The target is a DUF2116 family Zn-ribbon domain-containing protein from Sphingobacterium, possibly one domain of it: MKIAERVCIECNSTLKGRSDKRFCDDGCRNNYNNRLNSNQTSYVRTVNAVLRKNRKILMESLTEGHKVKVDKTILIEAGFQFDFFTHQYKTTAGKVYIFVYEYGYLPLKDDQFLLVKKFE

The starting binder is a nanobody, numbered sequentially along its chain: QVQLQESGGGLVQAGGSLRLSCAASGHTRSIASVGWFRQAPGKEREFVGAISWRGGSTSYADSVKDRFTISRDNAKNTVYLEMNNLKPEDTAVYYCAAAPFESGLGPDADDDAYWGQGTQVTVSS

On the target, the site comprises strand residues, including Lys67, Tyr89, Lys95 and Tyr97, and loop residues, including His66, Thr92, Phe119 and Glu120. The binder's CDR1 and CDR2 gather around Phe119, while CDR3 reaches across the strands. All structures and outcomes here are model predictions, plausible but untested by experiment.

Glutamate in place of both Gly104 and Asp112 in CDR3, compared with the starting design, produces looser predicted binding. Gly104 originally makes a backbone hydrogen bond with target Phe119, and Asp112 hydrogen-bonds to target Tyr89 and Thr92. The mutant has no reliable pose, and either longer side chain could be responsible.

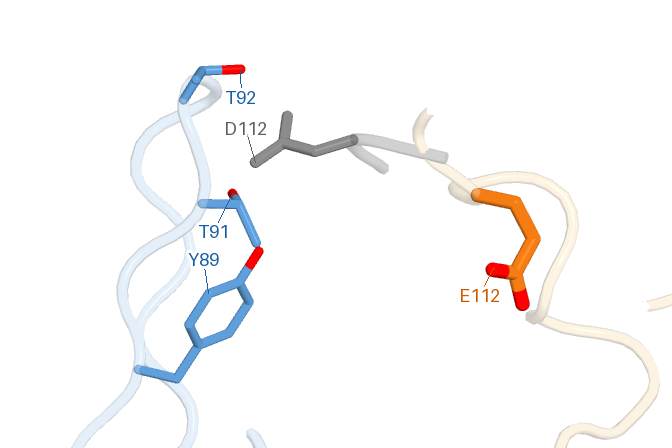
Glutamate in place of Asp112, overlaid on the earlier pose near Tyr89, Thr91 and Thr92, with the old side chain gray, the new one orange and target residues blue. These views use one predicted model apiece and draw its polar contacts as dashes; the text follows the consensus of the predictions, so the two can differ.

The predicted consequence of proline in place of Asp110 is a loss of affinity. This CDR3 aspartate lies against target Tyr89 and hydrogen-bonds to it. Proline lacks the carboxylate and restricts the backbone, either of which might explain why the mutant's placement is uncertain.

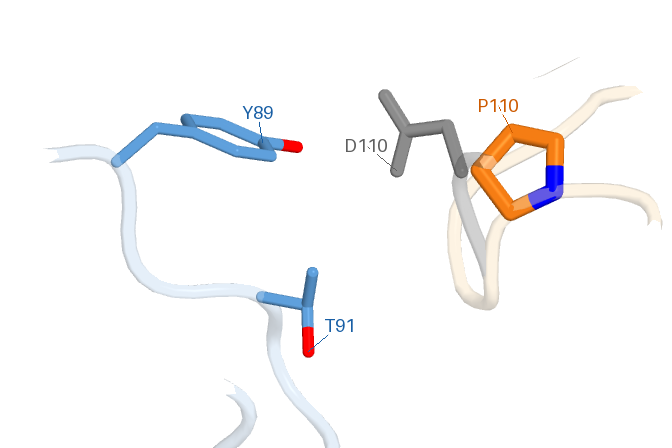
Proline in place of Asp110, overlaid on the earlier pose near target Tyr89 and Thr91.

When phenylalanine in place of Ala109 and glutamate in place of Asp111 are introduced in CDR3, the modelled complex is weaker. Ala109 bonds through its backbone to target Tyr97, and Asp111 forms a salt bridge with target Lys95. Both changes add bulk, but their effects cannot be separated, and no dependable pose emerges.

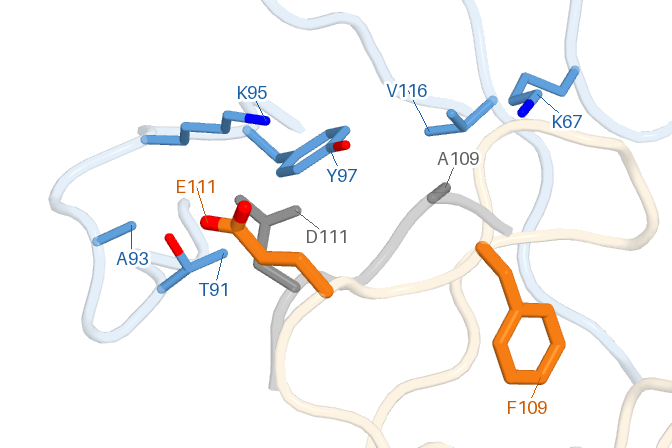
Phenylalanine and glutamate in place of Ala109 and Asp111, overlaid on the earlier pose near target Lys67, Lys95 and Tyr97.

Isoleucine in place of Ser103 produces much looser predicted binding than the working design, still the starting sequence. The CDR3 serine rests on target Tyr89, where a larger side chain may not fit. The mutant's own contacts are unresolved.

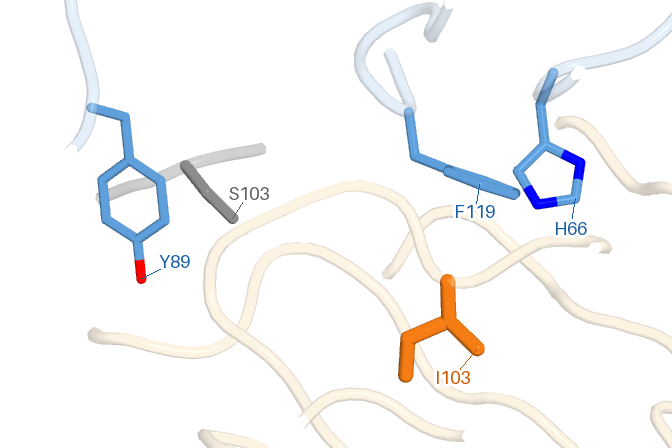
Isoleucine in place of Ser103, overlaid on the earlier pose near target His66, Tyr89 and Phe119.

For glutamine in place of Ala50 in CDR2, the computed consequence is a loss in complex formation. The alanine's methyl group touches target Phe119. A long polar side chain probably suits that ring less well, although the model cannot place the mutant with confidence.

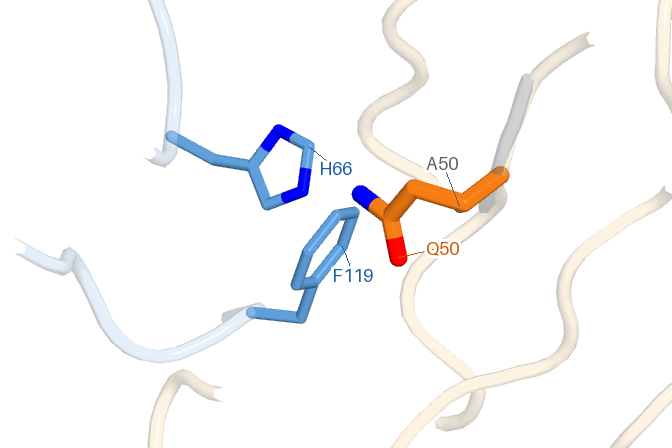
Glutamine in place of Ala50, overlaid on the earlier pose near target His66 and Phe119.

With asparagine in place of Ser103, the predicted complex is weaker, and its geometry is uncertain. Polar asparagine and nonpolar isoleucine both fall short of serine, suggesting that size limits what fits beside target Tyr89.

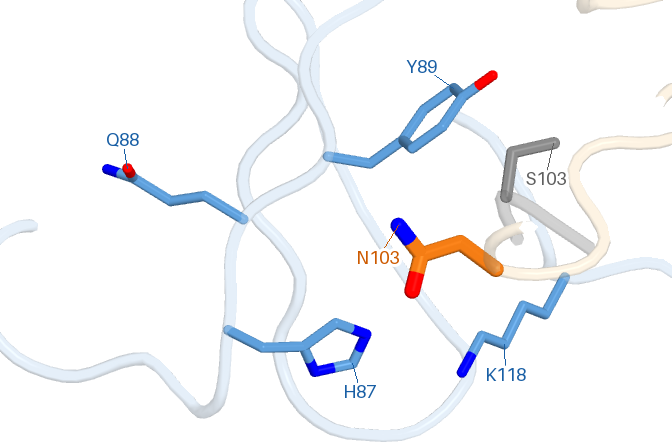
Asparagine in place of Ser103, with target His87, Gln88, Tyr89 and Lys118.

Methionine in place of Asp112 produces far looser modelled binding, with no settled pose. The aspartate packs against target Thr91 and Thr92 and hydrogen-bonds to Tyr89 and to both the side chain and backbone of Thr92. This polar patch probably favors a short hydrogen-bond acceptor, a reading also compatible with the earlier glutamate mutant.

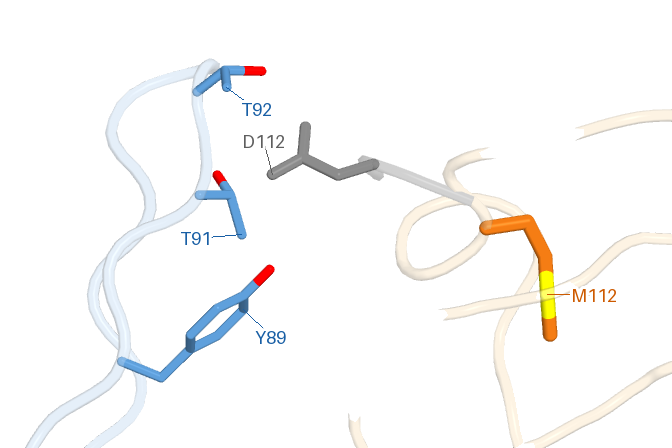
Methionine in place of Asp112, overlaid on the earlier pose near target Tyr89, Thr91 and Thr92.

The expected consequence of phenylalanine in place of Ala32 in CDR1 is a loss of affinity. The alanine only grazes target Phe119, so little direct contact is at stake. The ring might disturb neighboring loops, but without a trustworthy pose the cause remains open.

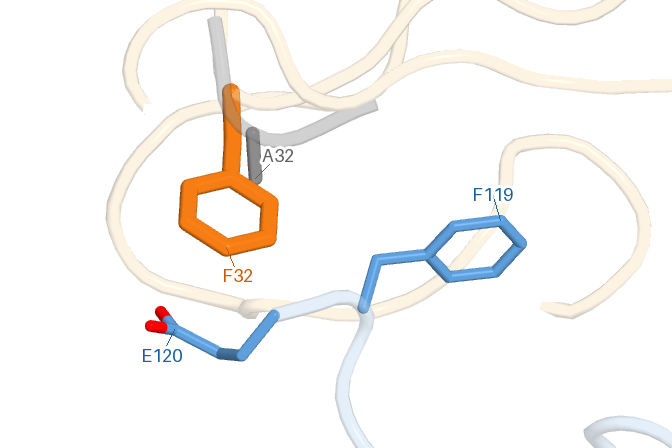
Phenylalanine in place of Ala32, with target Phe119 and Glu120.

When asparagine is introduced in place of Asp108, the computed complex is weaker. This CDR3 aspartate meets target Lys67 through packing, a backbone hydrogen bond and a salt bridge. Asparagine is similar in shape but neutral, which points to the charge as important, though the mutant's pose is doubtful.

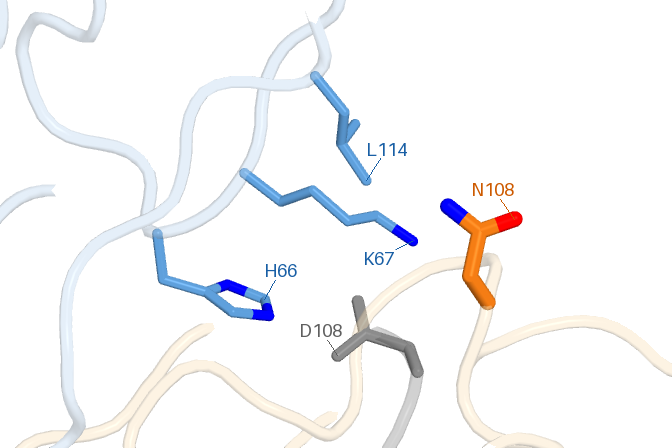
Asparagine in place of Asp108, overlaid on the earlier pose near target His66, Lys67 and Leu114.

Leucine in place of Glu102 in CDR3 produces looser predicted binding and no clear pose. The glutamate simply leans on target Tyr89, as leucine in principle could, so the known contacts do not explain the result.

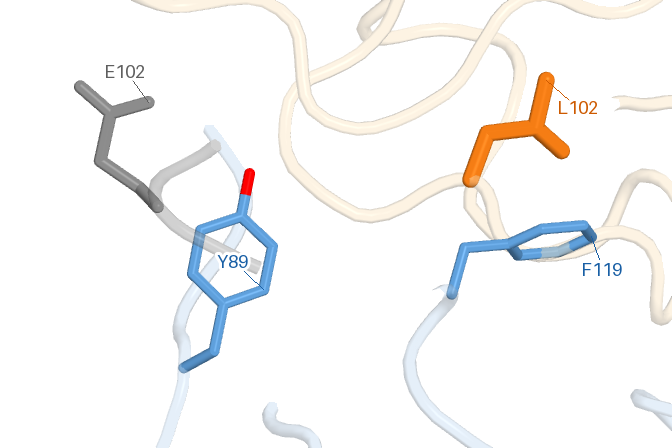
Leucine in place of Glu102, overlaid on the earlier pose near target Tyr89 and Phe119.

The modelled consequence of alanine in place of Leu105 is a large loss in complex formation. The CDR3 leucine nestles among target Tyr89, Tyr97, Phe99 and Val116. The mutant cannot be positioned reliably, probably because a methyl group leaves this hydrophobic patch unfilled.

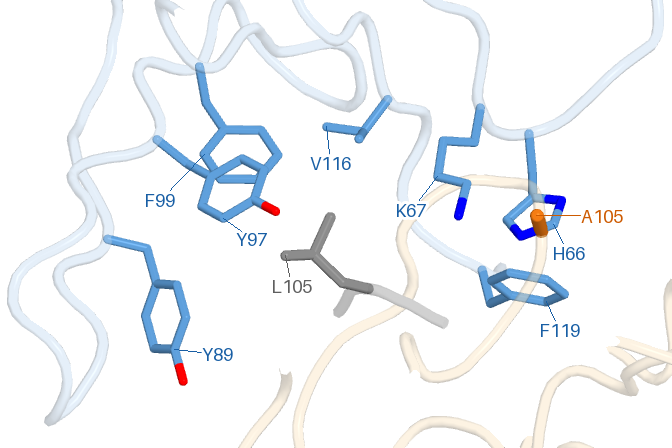
Alanine in place of Leu105, overlaid on the earlier pose near target Tyr89, Tyr97, Phe99 and Val116.

When arginine is introduced in place of Gly56 in CDR2, the predicted complex is tighter. The backbone hydrogen bond to target Glu120 persists, and the arginine side chain makes no steady contact. Neighboring binder Ser57, however, gains packing against target Phe119 and a backbone hydrogen bond with Glu120, so the benefit may come from how the loop sits. This mutant becomes the working design.

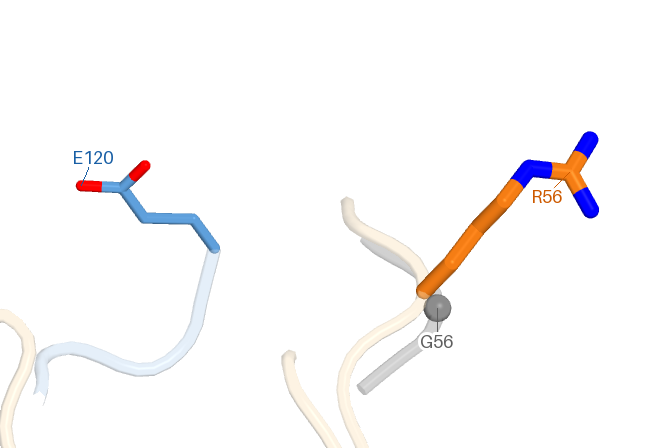
Arginine in place of Gly56, with target Glu120.

Methionine in place of Pro100, compared with this working design, produces much looser computed binding and an undetermined pose. The proline scarcely reaches target Tyr89, so its value may lie in shaping CDR3.

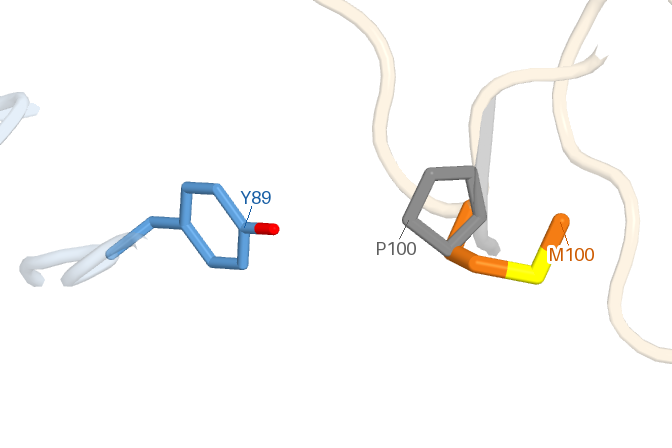
Methionine in place of Pro100, overlaid on the earlier pose near target Tyr89.

The predicted consequence of aspartate in place of Ser57 is a gain in affinity. The aspartate keeps the serine's contacts with target Phe119 and the Glu120 backbone. It adds a salt bridge with target Lys117, a hydrogen bond to His66, and packing against His66 and Glu120, while binder Ser59 loses touch with His66. A carboxylate appears well matched to the lysine and histidine, and the change is carried forward.

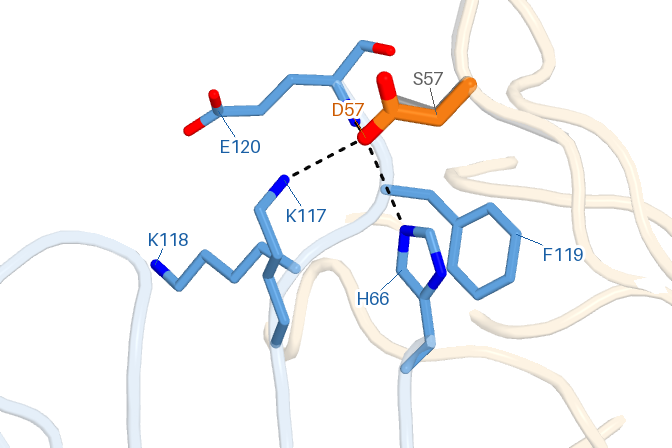
Aspartate in place of Ser57, with target His66, Lys117, Phe119 and Glu120.

When proline in place of Ala109 and asparagine in place of Ala113 are introduced in CDR3, the modelled complex is tighter. Neither new residue steadily contacts the target, and the backbone bond from position 109 to target Tyr97 disappears. Binder Asp111 now packs against and hydrogen-bonds to Tyr97, and Leu105 reaches target Lys118. Meanwhile, binder Asp108 loses its backbone bond to target Lys67, and Asp110 leaves target Tyr89. The loop seems to settle differently, though neither change can be credited alone. Both join the working design.

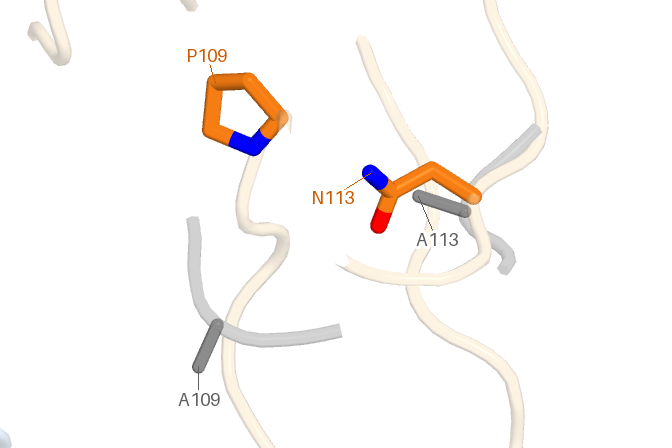
Proline and asparagine in place of Ala109 and Ala113, with the old binder overlaid on the new pose and no target residue near enough to draw.

Asparagine in place of Gly55 in CDR2 produces far looser predicted binding than the working design. Both residues merely brush target Glu120. Binder Leu105 regains contact with target Tyr89, but Arg56 loses its backbone bond to Glu120 and Asp57 parts from target His66. The loop may need glycine's backbone freedom to position these neighbors.

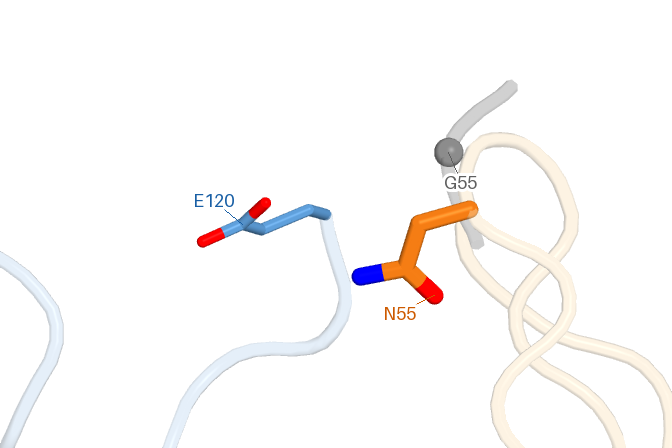
Asparagine in place of Gly55, with target Glu120.

For aspartate in place of Gly104, the computed consequence is a large loss in complex formation. The backbone bond to target Phe119 survives, and the side chain adds a hydrogen bond to target His87, packing on Phe99 and Lys118, and a salt bridge with Lys118. Other CDR3 residues also gain contacts. In CDR2, however, Ser52 leaves target Phe119, and Asp57 loses its salt bridge to Lys117 and its backbone-to-backbone bond with Glu120. A side chain at 104 may shift the binder at CDR2's expense, and the change is dropped.

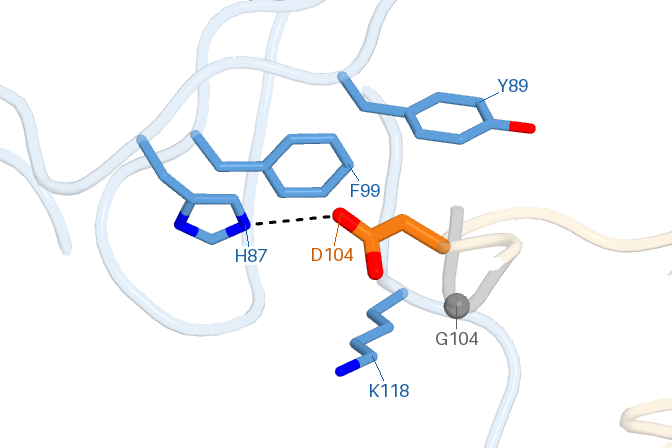
Aspartate in place of Gly104, with target His87, Tyr89, Phe99 and Lys118.

The best design overall carries Arg56, Asp57, Pro109 and Asn113, has a confidently modelled interface, and is predicted to bind far more tightly than the starting design: QVQLQESGGGLVQAGGSLRLSCAASGHTRSIASVGWFRQAPGKEREFVGAISWRGRDTSYADSVKDRFTISRDNAKNTVYLEMNNLKPEDTAVYYCAAAPFESGLGPDPDDDNYWGQGTQVTVSS

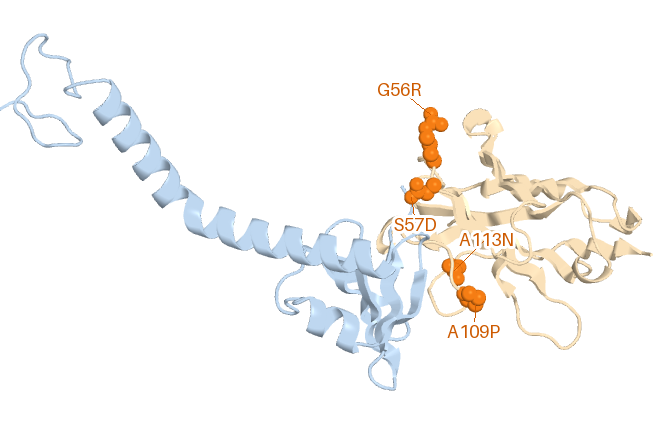
The final complex, with the target pale blue, the binder pale orange and the changed side chains as orange spheres.

For this target, the predictions favor a hydrophobic anchor surrounded by short acidic side chains. Binder Leu105 supplies the anchor against target Tyr97, Phe99, Val116 and Lys118. Binder aspartates 57, 108 and 111 pair with target Lys117, Lys67 and Lys95, respectively, and Asp112 hydrogen-bonds to target Thr92. Small binder residues at 33, 50, 52 and 59 surround target Phe119, while the binder backbone at 56, 57 and 104 bonds to target Glu120 and Phe119.

The predictions also favor Arg56 and the Pro109 and Asn113 pair, apparently for their effects on neighbors, along with keeping Gly55, Pro100, Glu102, Gly104 and Asp110. They argue against enlarging binder positions 32, 50 or 103, shrinking Leu105, removing the carboxylate at 108 or 112, and adding CDR3 contacts that cost CDR2 its hold on the target's C-terminal residues.